Researcher: Two sequences to begin with. The target, a winged helix family transcriptional regulator from Clostridia, possibly one domain of it: MTVKGNKEIEFTFTEFEILLLLAQNAGMVFSKEKIYNIVWKEPYFGDYNIVMSHIRNLRGKIEDNPSKPIYIQTVWGVGYRFNKNLSSGL
The starting binder, a nanobody and our first template: EVQLQASGGGLVQAGGSLRLSCAASGRTKGPIVIAWFRQAPGKEREFVTAIIELFNAKSYTDSVKGRFTISRDNAKNTVYLEMNSLKPEDTAVYYCATNLRWNNINFYREWMYDYWGQGTQVTVSS

Backbone model:
């Protein structure tokens, strides 16, 4: 499915890592703590705002409407997942 | 299996441009990362740039930002690296690589990539 047409979109290394984690594991829900531990490679200290900020930035780059995301979904009370129905079929 | 073939290298004067190609065959569908690495004489292979097919999402090492552009042509299953404002420091063998499975998210590390093309030499004269 097309993402913001064919516009070239540059990602920071951290944004790229979060996108890879979620998209390669489409359908799996990752908590903010788990995303932090995997991407920052250090123990999570209870400040989850950095993960939320990166998700917001990712949505701004890949979602047609970041307020109604279809690729990176929030699973309320649990975390984030990449939409399995919009990943490449295998 | 996925097979990659890198091409387009050559000799160019500083300030010049080259376009490298990485043709892929045999790959399955899915989120595919295609990356370029380079190895200068006497140095270890280093990350240059990567692209994710689904979003044309791109990331670049700092030393090439603004000068190199990665792109893809899905109809030809080919990824391109357009290199502009080339410097002698860009002299290296350039390799393309891909990862078809999740093992780790360290896309800038060569050990993350299962499939590698043969290198193509880029030489930038001063």
């Amino acid at each position: 499915m097309t993402v913001k047409g064919n516009k070239e979109i540059e990602f920071t290394f951290t944004e790229f890592e979060i996108l890879l984690l979620l998209a390669q594991n489409a359908g799996m829900v990752f908590s903010k703590e788990k995303i932090y531990n995997i991407v920052w490679k250090e123990p999570y200290f209870g400040d989850y705002n950095i993960v939320m900020s990166h998700i917001r930035n990712l949505r701004g780059k890949i979602e047609d409407n970041p307020s109604k995301p279809i690729y990176i979904q929030t699973v309320w009370g649990v975390g984030y997942r990449f939409n399995k129905n919009l990943s490449s079929g295998l | 299996e996925v097979q990659l073939q890198a091409s387009g290298g050559g000799l160019v004067q500083a300030g010049g441009s080259l376009r490298l190609s990485c043709a892929a065959s045999g790959r399955t569908k899915g989120p595919i990362v295609i990356a370029w690495f380079r190895q200068a004489p006497g140095k270890e292979r280093e990350f240059v740039t990567a692209i994710i097919e689904l979003f044309n999402a791109k990331s670049y090492t700092d030393s090439v930002k603004g000068r190199f552009t990665i792109s893809r042509d899905n109809a030809k299953n080919t990824v391109y690296l357009e290199m502009n404002s080339l410097k002698p420091e860009d002299t290296a063998v350039y390799y393309c690589a891909t990862n078809l499975r999740w093992n780790n998210i360290n896309f800038y590390r060569e050990w993350m990539y299962d499939y590698w093309g043969q290198g193509t030499q880029v030489t930038v004269s001063s």
Where on the target does the nanobody sit, and how firm is the evidence?

Modeller: It sits on a largely greasy patch. Helices supply Phe13, Phe16, Leu19, Leu20 and Ile38, strands add Ile9, Phe11 and Phe82, and charged Glu8, Glu17 and Lys41 lie among them. CDR2 and CDR3 of the binder make most of the contacts. Numbering runs sequentially along each chain, not by an antibody scheme. Nobody has measured binding here: the structures and the outcomes are both computed.

Researcher: Gain, loss or no change in predicted affinity from Lys29→Leu + Ile51→Tyr + Asn106→Gln + Phe107→Val?

Modeller: Loss, a plain one by prediction, so the template stays. In the template, CDR3 Phe107 packs against target Phe13, Phe16, Glu17 and Leu20, while its neighbour Asn106 only grazes Glu17 and Lys41. Lys29 in CDR1 and Ile51 in CDR2 have no steady contact. The variant has no reliable modelled pose, so its new contacts can't be read. Val fills less space than Phe and has no ring, which may contribute, but four substitutions share the result.

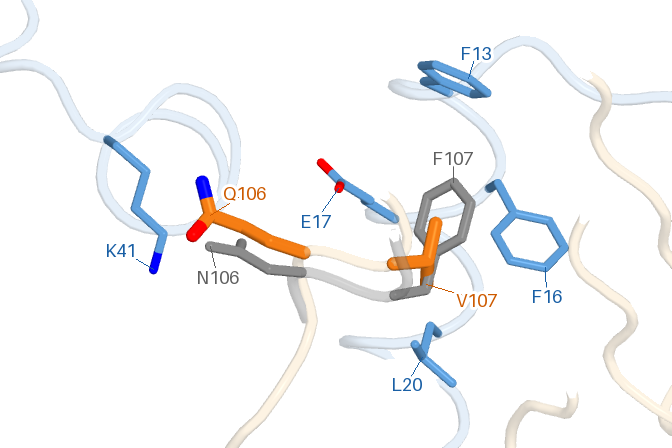
Close-up of Phe107→Val and Asn106→Gln, old side chains gray and new ones orange, with target residues Phe13, Phe16, Glu17, Leu20 and Lys41 in blue. Here and below, any dashes link polar atoms that lie close in one sampled model; the text follows the consensus of the predictions, so the two can differ.

Researcher: Does Gly30→Ala + Ile52→Lys make this a weaker binder of the target, by prediction?

Modeller: Yes, much weaker, as predicted, and the template is kept. CDR2 Ile52 packs on target Phe16, Leu19 and Leu20, whereas Gly30 in CDR1 touches nothing steadily. The model finds no dependable placement for the variant. A likely reason is that Lys brings a positive charge to a greasy spot, though the pair was only tested together.

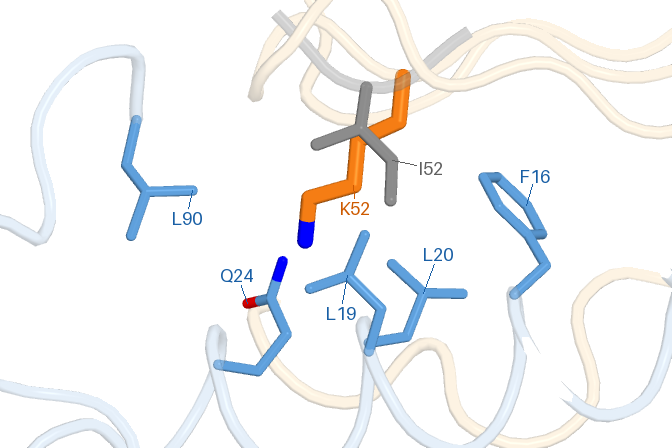
Close-up of Ile52→Lys, with target residues Phe16, Leu19, Leu20, Gln24 and Leu90 drawn.

Researcher: Would you be able to tell me whether Gly30→Ala + Phe55→Gln + Asn106→Asp + Phe107→Met damages the predicted interface?

Modeller: Yes, binding likely suffers, and the predicted drop is large. The template is unchanged. Phe55 in CDR2 is held among target Val3, Leu19, Ile62, Tyr71 and Phe82, and Phe107 has its own greasy contacts around Phe13 and Phe16. With the variant's pose uncertain, nothing can be said about what replaces them. Polar Gln is probably a poor match for the surroundings of position 55, but no single substitution can be blamed.

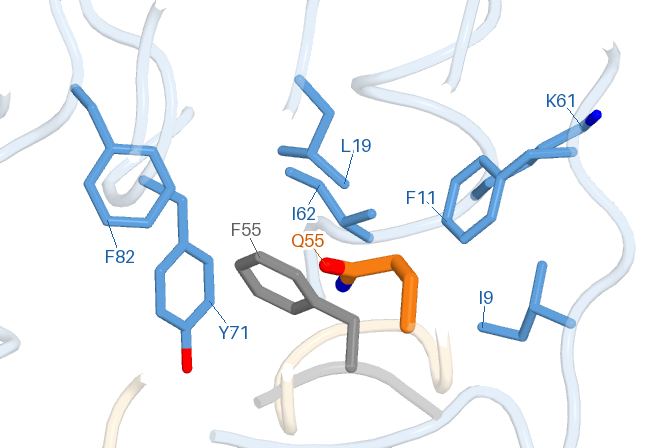
Close-up of Phe55→Gln, with target residues Ile9, Phe11, Leu19, Lys61, Ile62, Tyr71 and Phe82 drawn.

Researcher: Tell me whether the Arg101→Tyr variant is predicted to gain or lose affinity for the target.

Modeller: Neither; predicted affinity is about the same, and the template carries on without it. Residue 101 is in CDR3 but has no steady target contact as either Arg or Tyr. Elsewhere, binder Pro31 picks up packing on target Gln24, while Phe55 lets go of Val3 and Phe107 of Leu20. A side chain that doesn't reach the target would be expected to matter little.

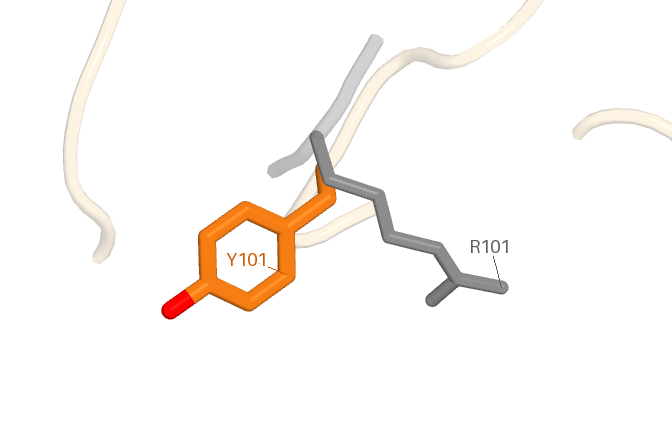
Close-up of Arg101→Tyr, with no target residue near enough to be drawn.

Researcher: Give a verdict on Pro31→Val + Val33→Gln + Lys58→Leu + Asn106→Asp: tighter, looser, or same predicted binding?

Modeller: Looser, plainly so in the prediction, so the template holds. CDR2 Lys58 starts with a salt bridge to target Glu8 and backbone hydrogen bonds with Ile9 and Phe11. Leu58 still packs on Glu8 but has no salt bridge and keeps only the backbone bond with Phe11. Asp106 gains a salt bridge with Lys41 but sits near the like charge of Glu17. In CDR1, Val31 makes no steady contact and Gln33 packs on Leu20. Ile32 gains packing on Leu20 and Gln24, while Ser59 loses its hydrogen bond to the Phe11 backbone and Phe107 its packing on Leu20. A greasy side chain beside acidic Glu8 may be part of the problem; the four can't be separated.

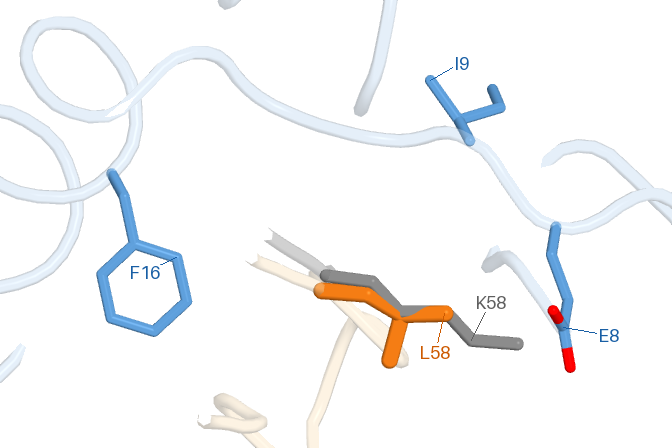
Close-up of Lys58→Leu, with target residues Glu8, Ile9 and Phe16 drawn.

Researcher: Position 55 again, by itself this time. Gain, loss or no change in predicted affinity from Phe55→Leu?

Modeller: Gain, a plain one by prediction, and this variant becomes the template. Oddly, the contacts shrink: Phe55 packs on target Val3, Leu19, Ile62, Tyr71 and Phe82, Leu55 only on Leu19 and Phe82. The contacts therefore don't explain the improvement. What can be said is that Leu keeps the site greasy, as Gln would not.

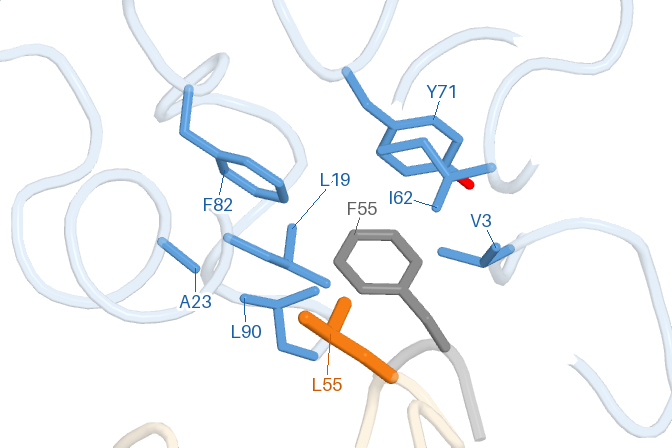
Close-up of Phe55→Leu, with target residues Val3, Leu19, Ala23, Ile62, Tyr71, Phe82 and Leu90 drawn.

Researcher: Does Ile105→Pro make the new template a weaker binder, by prediction?

Modeller: No, predicted binding is about the same, and the template stays. Ile105, in CDR3, packs on target Glu17, Leu21, Ile38 and Val39. Pro105 keeps all of these but Val39, and binder Tyr108 adds packing on Glu17. Pro is also compact and nonpolar, which probably explains why so little changes.

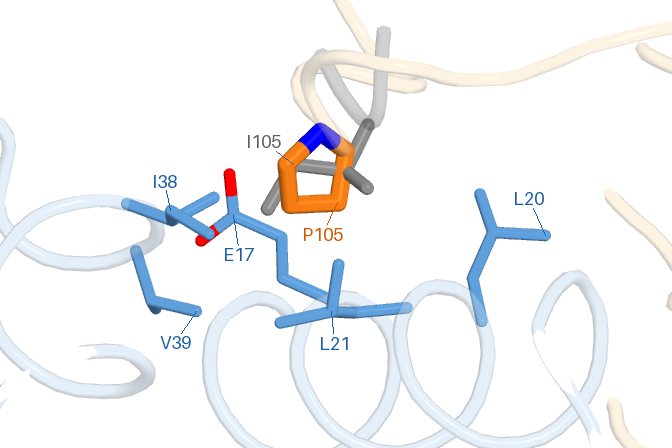
Close-up of Ile105→Pro, with target residues Glu17, Leu20, Leu21, Ile38 and Val39 drawn.

Researcher: Would you be able to tell me whether Ser59→Gly damages the predicted interface?

Modeller: Yes, binding likely suffers, and badly, so the template is retained. CDR2 Ser59 uses its side chain to hydrogen-bond to the backbone of target Phe11, and it packs on Phe16. Gly has no side chain to do either. That loss is the probable reason, although the variant's own pose is too uncertain to confirm it.

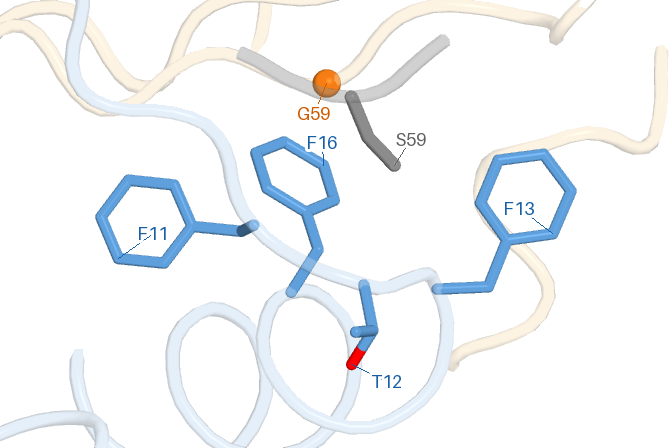
Close-up of Ser59→Gly, with target residues Phe11, Thr12, Phe13 and Phe16 drawn.

Researcher: Tell me whether the Ile105→Tyr + Phe107→Leu variant is predicted to gain or lose affinity.

Modeller: It loses affinity, heavily, according to the prediction. The template doesn't change. Both residues belong to CDR3: Ile105 packs on target Glu17, Leu21, Ile38 and Val39, and Phe107 on Phe13, Phe16 and Glu17. No trustworthy pose emerges for the pair. Tyr may be too large and polar where Ile sat, and Leu takes away an aromatic ring, but this variant can't say which matters more.

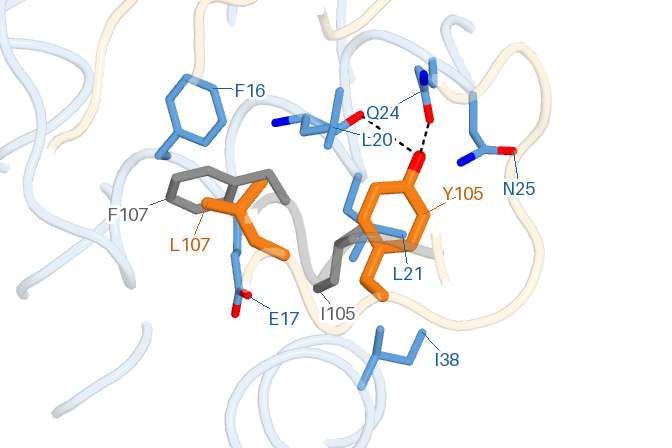
Close-up of Ile105→Tyr and Phe107→Leu, with target residues Phe16, Glu17, Leu20, Leu21, Gln24, Asn25 and Ile38 drawn.

Researcher: Give a verdict on Ala57→Ser + Lys58→Ile + Ser59→Ala + Tyr108→Lys: tighter, looser, or same predicted binding?

Modeller: Looser, by a wide predicted margin, and the template remains. Three of these are neighbours in CDR2. Ala57 packs on target Phe11, Lys58 has its salt bridge with Glu8 and a backbone bond with Phe11, and Ser59 hydrogen-bonds to the Phe11 backbone. Tyr108, in CDR3, packs on Phe13. The model can't place the variant with confidence. Ala59 has no hydroxyl to hydrogen-bond with, a plausible contributor, but the blame stays shared among four.

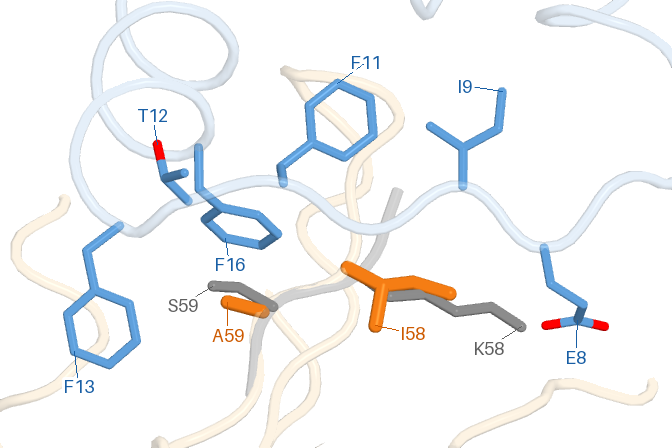
Close-up of Lys58→Ile and Ser59→Ala, the variant laid onto the earlier design's pose, with target residues Glu8, Ile9, Phe11, Thr12, Phe13 and Phe16 drawn.

Researcher: Gain, loss or no change in predicted affinity from Ala50→Trp?

Modeller: Loss, and a large one in the prediction, so we keep the template. Ala50 is a small CDR2 residue packing on target Phe16. Trp is aromatic and could in principle suit a Phe, but it is far bulkier, and crowding is the likely trouble. Without a dependable pose, that stays an inference.

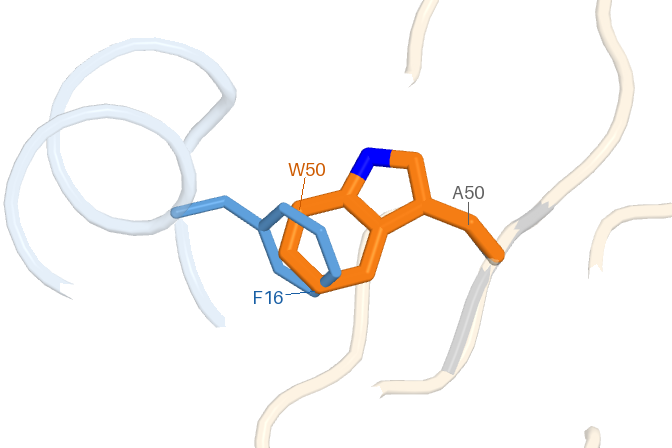
Close-up of Ala50→Trp, the variant laid onto the earlier design's pose, with target residue Phe16 drawn.

Researcher: Does Ser59→Asn make this a weaker binder, by prediction? Asn can still hydrogen-bond.

Modeller: Yes, plainly weaker as predicted, and the template stands. Asn59 does keep the side-chain hydrogen bond to the backbone of target Phe11 and the packing on Phe16. The contacts look the same, so they don't account for the loss. Asn is larger than Ser, and that extra size may carry a cost.

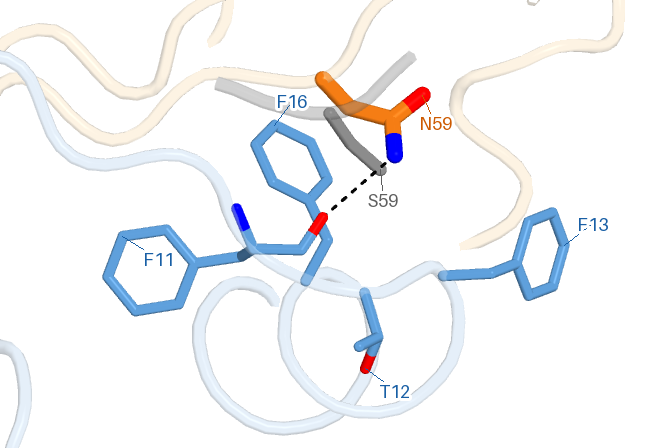
Close-up of Ser59→Asn, with target residues Phe11, Thr12, Phe13 and Phe16 drawn.

Researcher: Would you be able to tell me whether Phe107→Tyr damages the predicted interface? The ring is still there.

Modeller: Yes, binding likely suffers, to a plain degree, and the template is untouched. Tyr107 packs on target Phe13, Phe16 and Glu17, just as Phe107 does. Nearby, binder Tyr108 gains a hydrogen bond with Glu17, but Ser59 loses its bond to the Phe11 backbone. The added hydroxyl may be unwelcome in such greasy company.

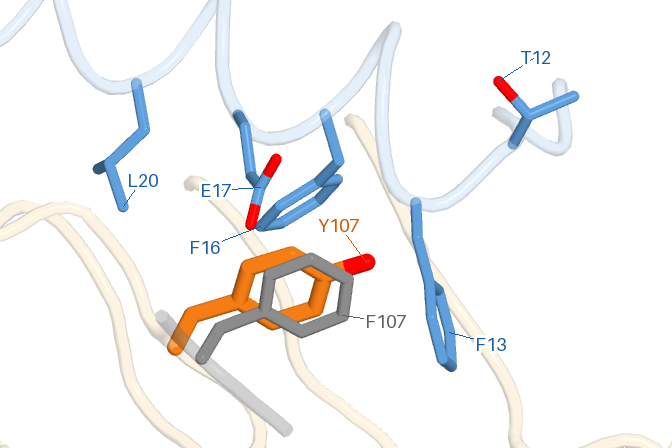
Close-up of Phe107→Tyr, with target residues Thr12, Phe13, Phe16, Glu17 and Leu20 drawn.

Researcher: Tell me whether the Pro31→Ala variant is predicted to gain or lose affinity.

Modeller: Neither; predicted affinity is about the same, and the template is kept. Pro31, in CDR1, only skims target Ala23 and Gln24, and Ala31 has no steady contact. Its neighbours shift a little: Lys29 packs on Leu90, and Ile32 on Leu20 and Gln24. So little rested on Pro31 that trimming it probably costs little.

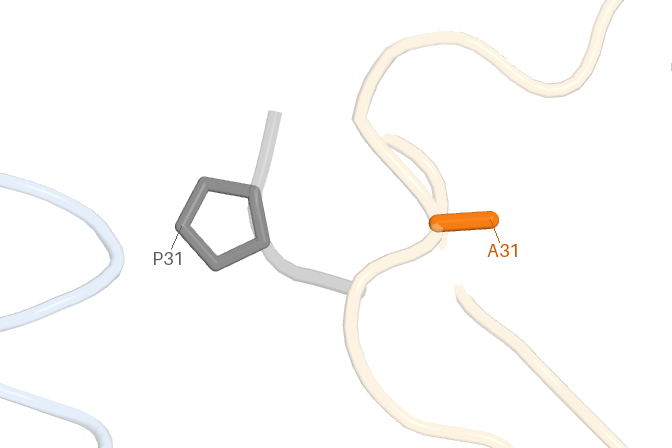
Close-up of Pro31→Ala, the old binder laid onto the new pose, with no target residue near enough to be drawn.

Researcher: Give a verdict on Ile32→Leu + Asn106→Arg: tighter, looser, or same predicted binding?

Modeller: Tighter, a plain predicted gain, and the pair enters the template. Asn106 has a hydrogen bond to target Lys41. Arg106 forms a salt bridge with Glu17, hydrogen-bonds through its side chain to the backbone of Ile38 and Val39, and packs on Glu17, Val39 and Lys41. It does sit near the like charge of Lys41. In CDR1, Leu32 now packs on Leu90, and Tyr108 gains a hydrogen bond with Glu17. Arg's new contacts are the likelier source of the gain, but Leu32 can't be ruled out.

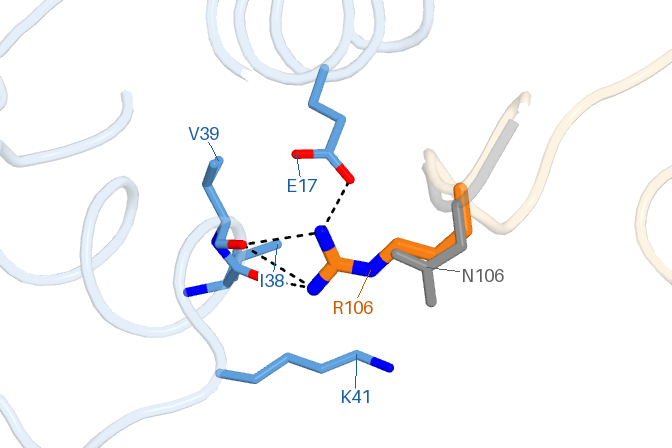
Close-up of Asn106→Arg, with target residues Glu17, Ile38, Val39 and Lys41 drawn.

Researcher: Gain, loss or no change in predicted affinity from Phe107→Leu on this template?

Modeller: Loss, and the prediction makes it large, so the template stays put. Leu107 still packs on target Phe13, Phe16 and Glu17, and its backbone hydrogen-bonds to Glu17, but the packing on Leu20 goes. Around it, Tyr60 loses a hydrogen bond to Glu8, Arg106 its packing on Glu17, and Tyr108 its hydrogen bond to Glu17. Leu is greasy enough, so the missing aromatic ring is the probable weakness.

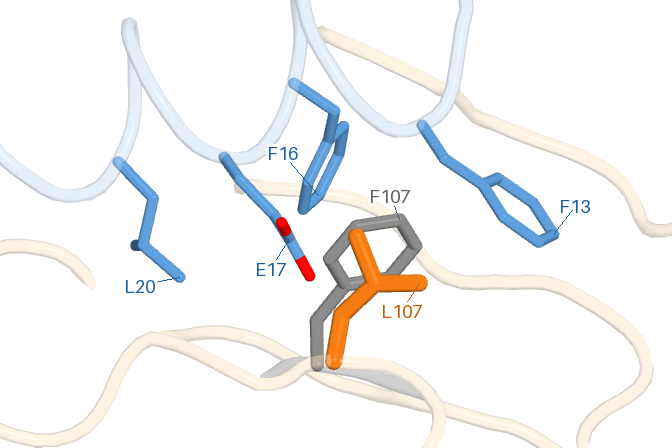
Close-up of Phe107→Leu, with target residues Phe13, Phe16, Glu17 and Leu20 drawn.

Researcher: Does Ile52→Leu make this a weaker binder, by prediction?

Modeller: No, a stronger one, by a plain predicted margin, and it becomes the template. Leu52 packs on target Phe16, Leu19 and Leu20, exactly as Ile52 does. Next to it, Leu54 gains Phe82 and Leu55 gains Ile62, while Leu55 gives up Leu19 and Phe82 and Ala50 gives up Phe16. That exchange doesn't clearly explain the gain. Leu and Ile are equally greasy and the same size, so only the shape differs.

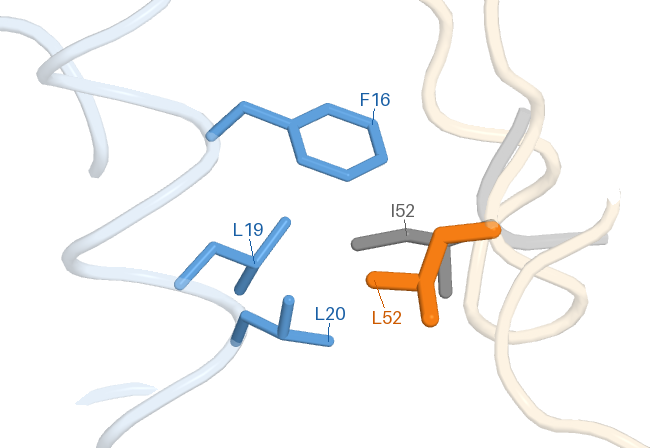
Close-up of Ile52→Leu, with target residues Phe16, Leu19 and Leu20 drawn.

Researcher: Would you be able to tell me whether Glu53→Val + Lys58→Thr + Trp102→Leu + Ile105→Pro damages the predicted interface?

Modeller: No, it likely benefits binding, with a plain predicted gain, and all four join the template. Thr58 gives up the salt bridge with target Glu8 but still packs there, hydrogen-bonds through its side chain to the Ile9 backbone, and pairs backbone to backbone with Ile9 and Phe11. Leu102 packs on Gln24 as Trp102 does. Pro105 keeps Glu17 and Ile38 but loses Leu20, Leu21 and Val39. Residue 53 has no steady contact either way. Asn56 gains packing on Glu8 and a backbone bond with Ile9, whereas Leu52 loses Leu20, Arg106 loses its packing on Glu17, and Arg109 comes near the like charge of Lys41. Thr58's new hydrogen bonding may help, but the gain belongs to the group.

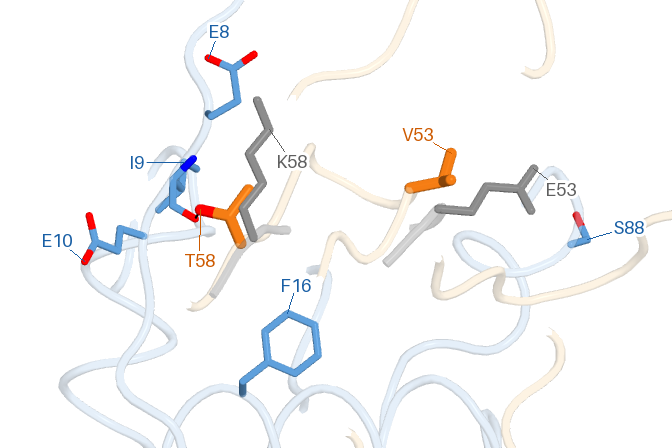
Close-up of Lys58→Thr and Glu53→Val, with target residues Glu8, Ile9, Glu10, Phe16 and Ser88 drawn.

Researcher: Which design stands as the best, then, and how does it compare with the start?

Modeller: The current template, predicted to bind far better than the starting nanobody. It carries Ile32→Leu, Ile52→Leu, Glu53→Val, Phe55→Leu, Lys58→Thr, Trp102→Leu, Ile105→Pro and Asn106→Arg. Its sequence: EVQLQASGGGLVQAGGSLRLSCAASGRTKGPLVIAWFRQAPGKEREFVTAILVLLNATSYTDSVKGRFTISRDNAKNTVYLEMNSLKPEDTAVYYCATNLRLNNPRFYREWMYDYWGQGTQVTVSS

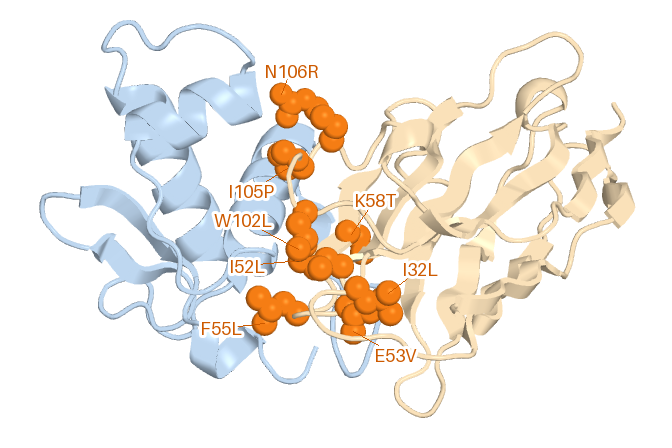
The whole final complex, target pale blue and binder pale orange, with the side chains that differ from the start shown as orange spheres.

Researcher: What does this target want from a binder, and at which positions?

Modeller: The predictions favor a greasy core with a few well-placed polar groups. Position 107 wants Phe, facing target Phe13, Phe16 and Glu17: Leu and Tyr each lose when tried alone. Positions 52 and 55 favor Leu. Position 59 wants Ser, small and able to hydrogen-bond to the Phe11 backbone. Position 106 appears to favor Arg, which reaches Glu17 and the backbone of Ile38 and Val39, though it arrived together with Leu32. Thr at 58 and Leu at 102 look acceptable, but only as part of a group.

Researcher: And what should a designer avoid?

Modeller: The predictions disfavor a bulky Trp at 50 and any trimming or enlarging of Ser59. They also give reason to be wary of Lys at 52, Gln at 55, and Leu or Ile at 58, though each of those was tested only in company. Positions 31 and 101 look forgiving, since Ala and Tyr there change little, and 105 accepts Pro in place of Ile. Finally, a contact tally is a poor guide by itself: Leu55 touches less than Phe55 and is predicted to bind better, while Asn59 keeps Ser59's contacts and is predicted to bind worse.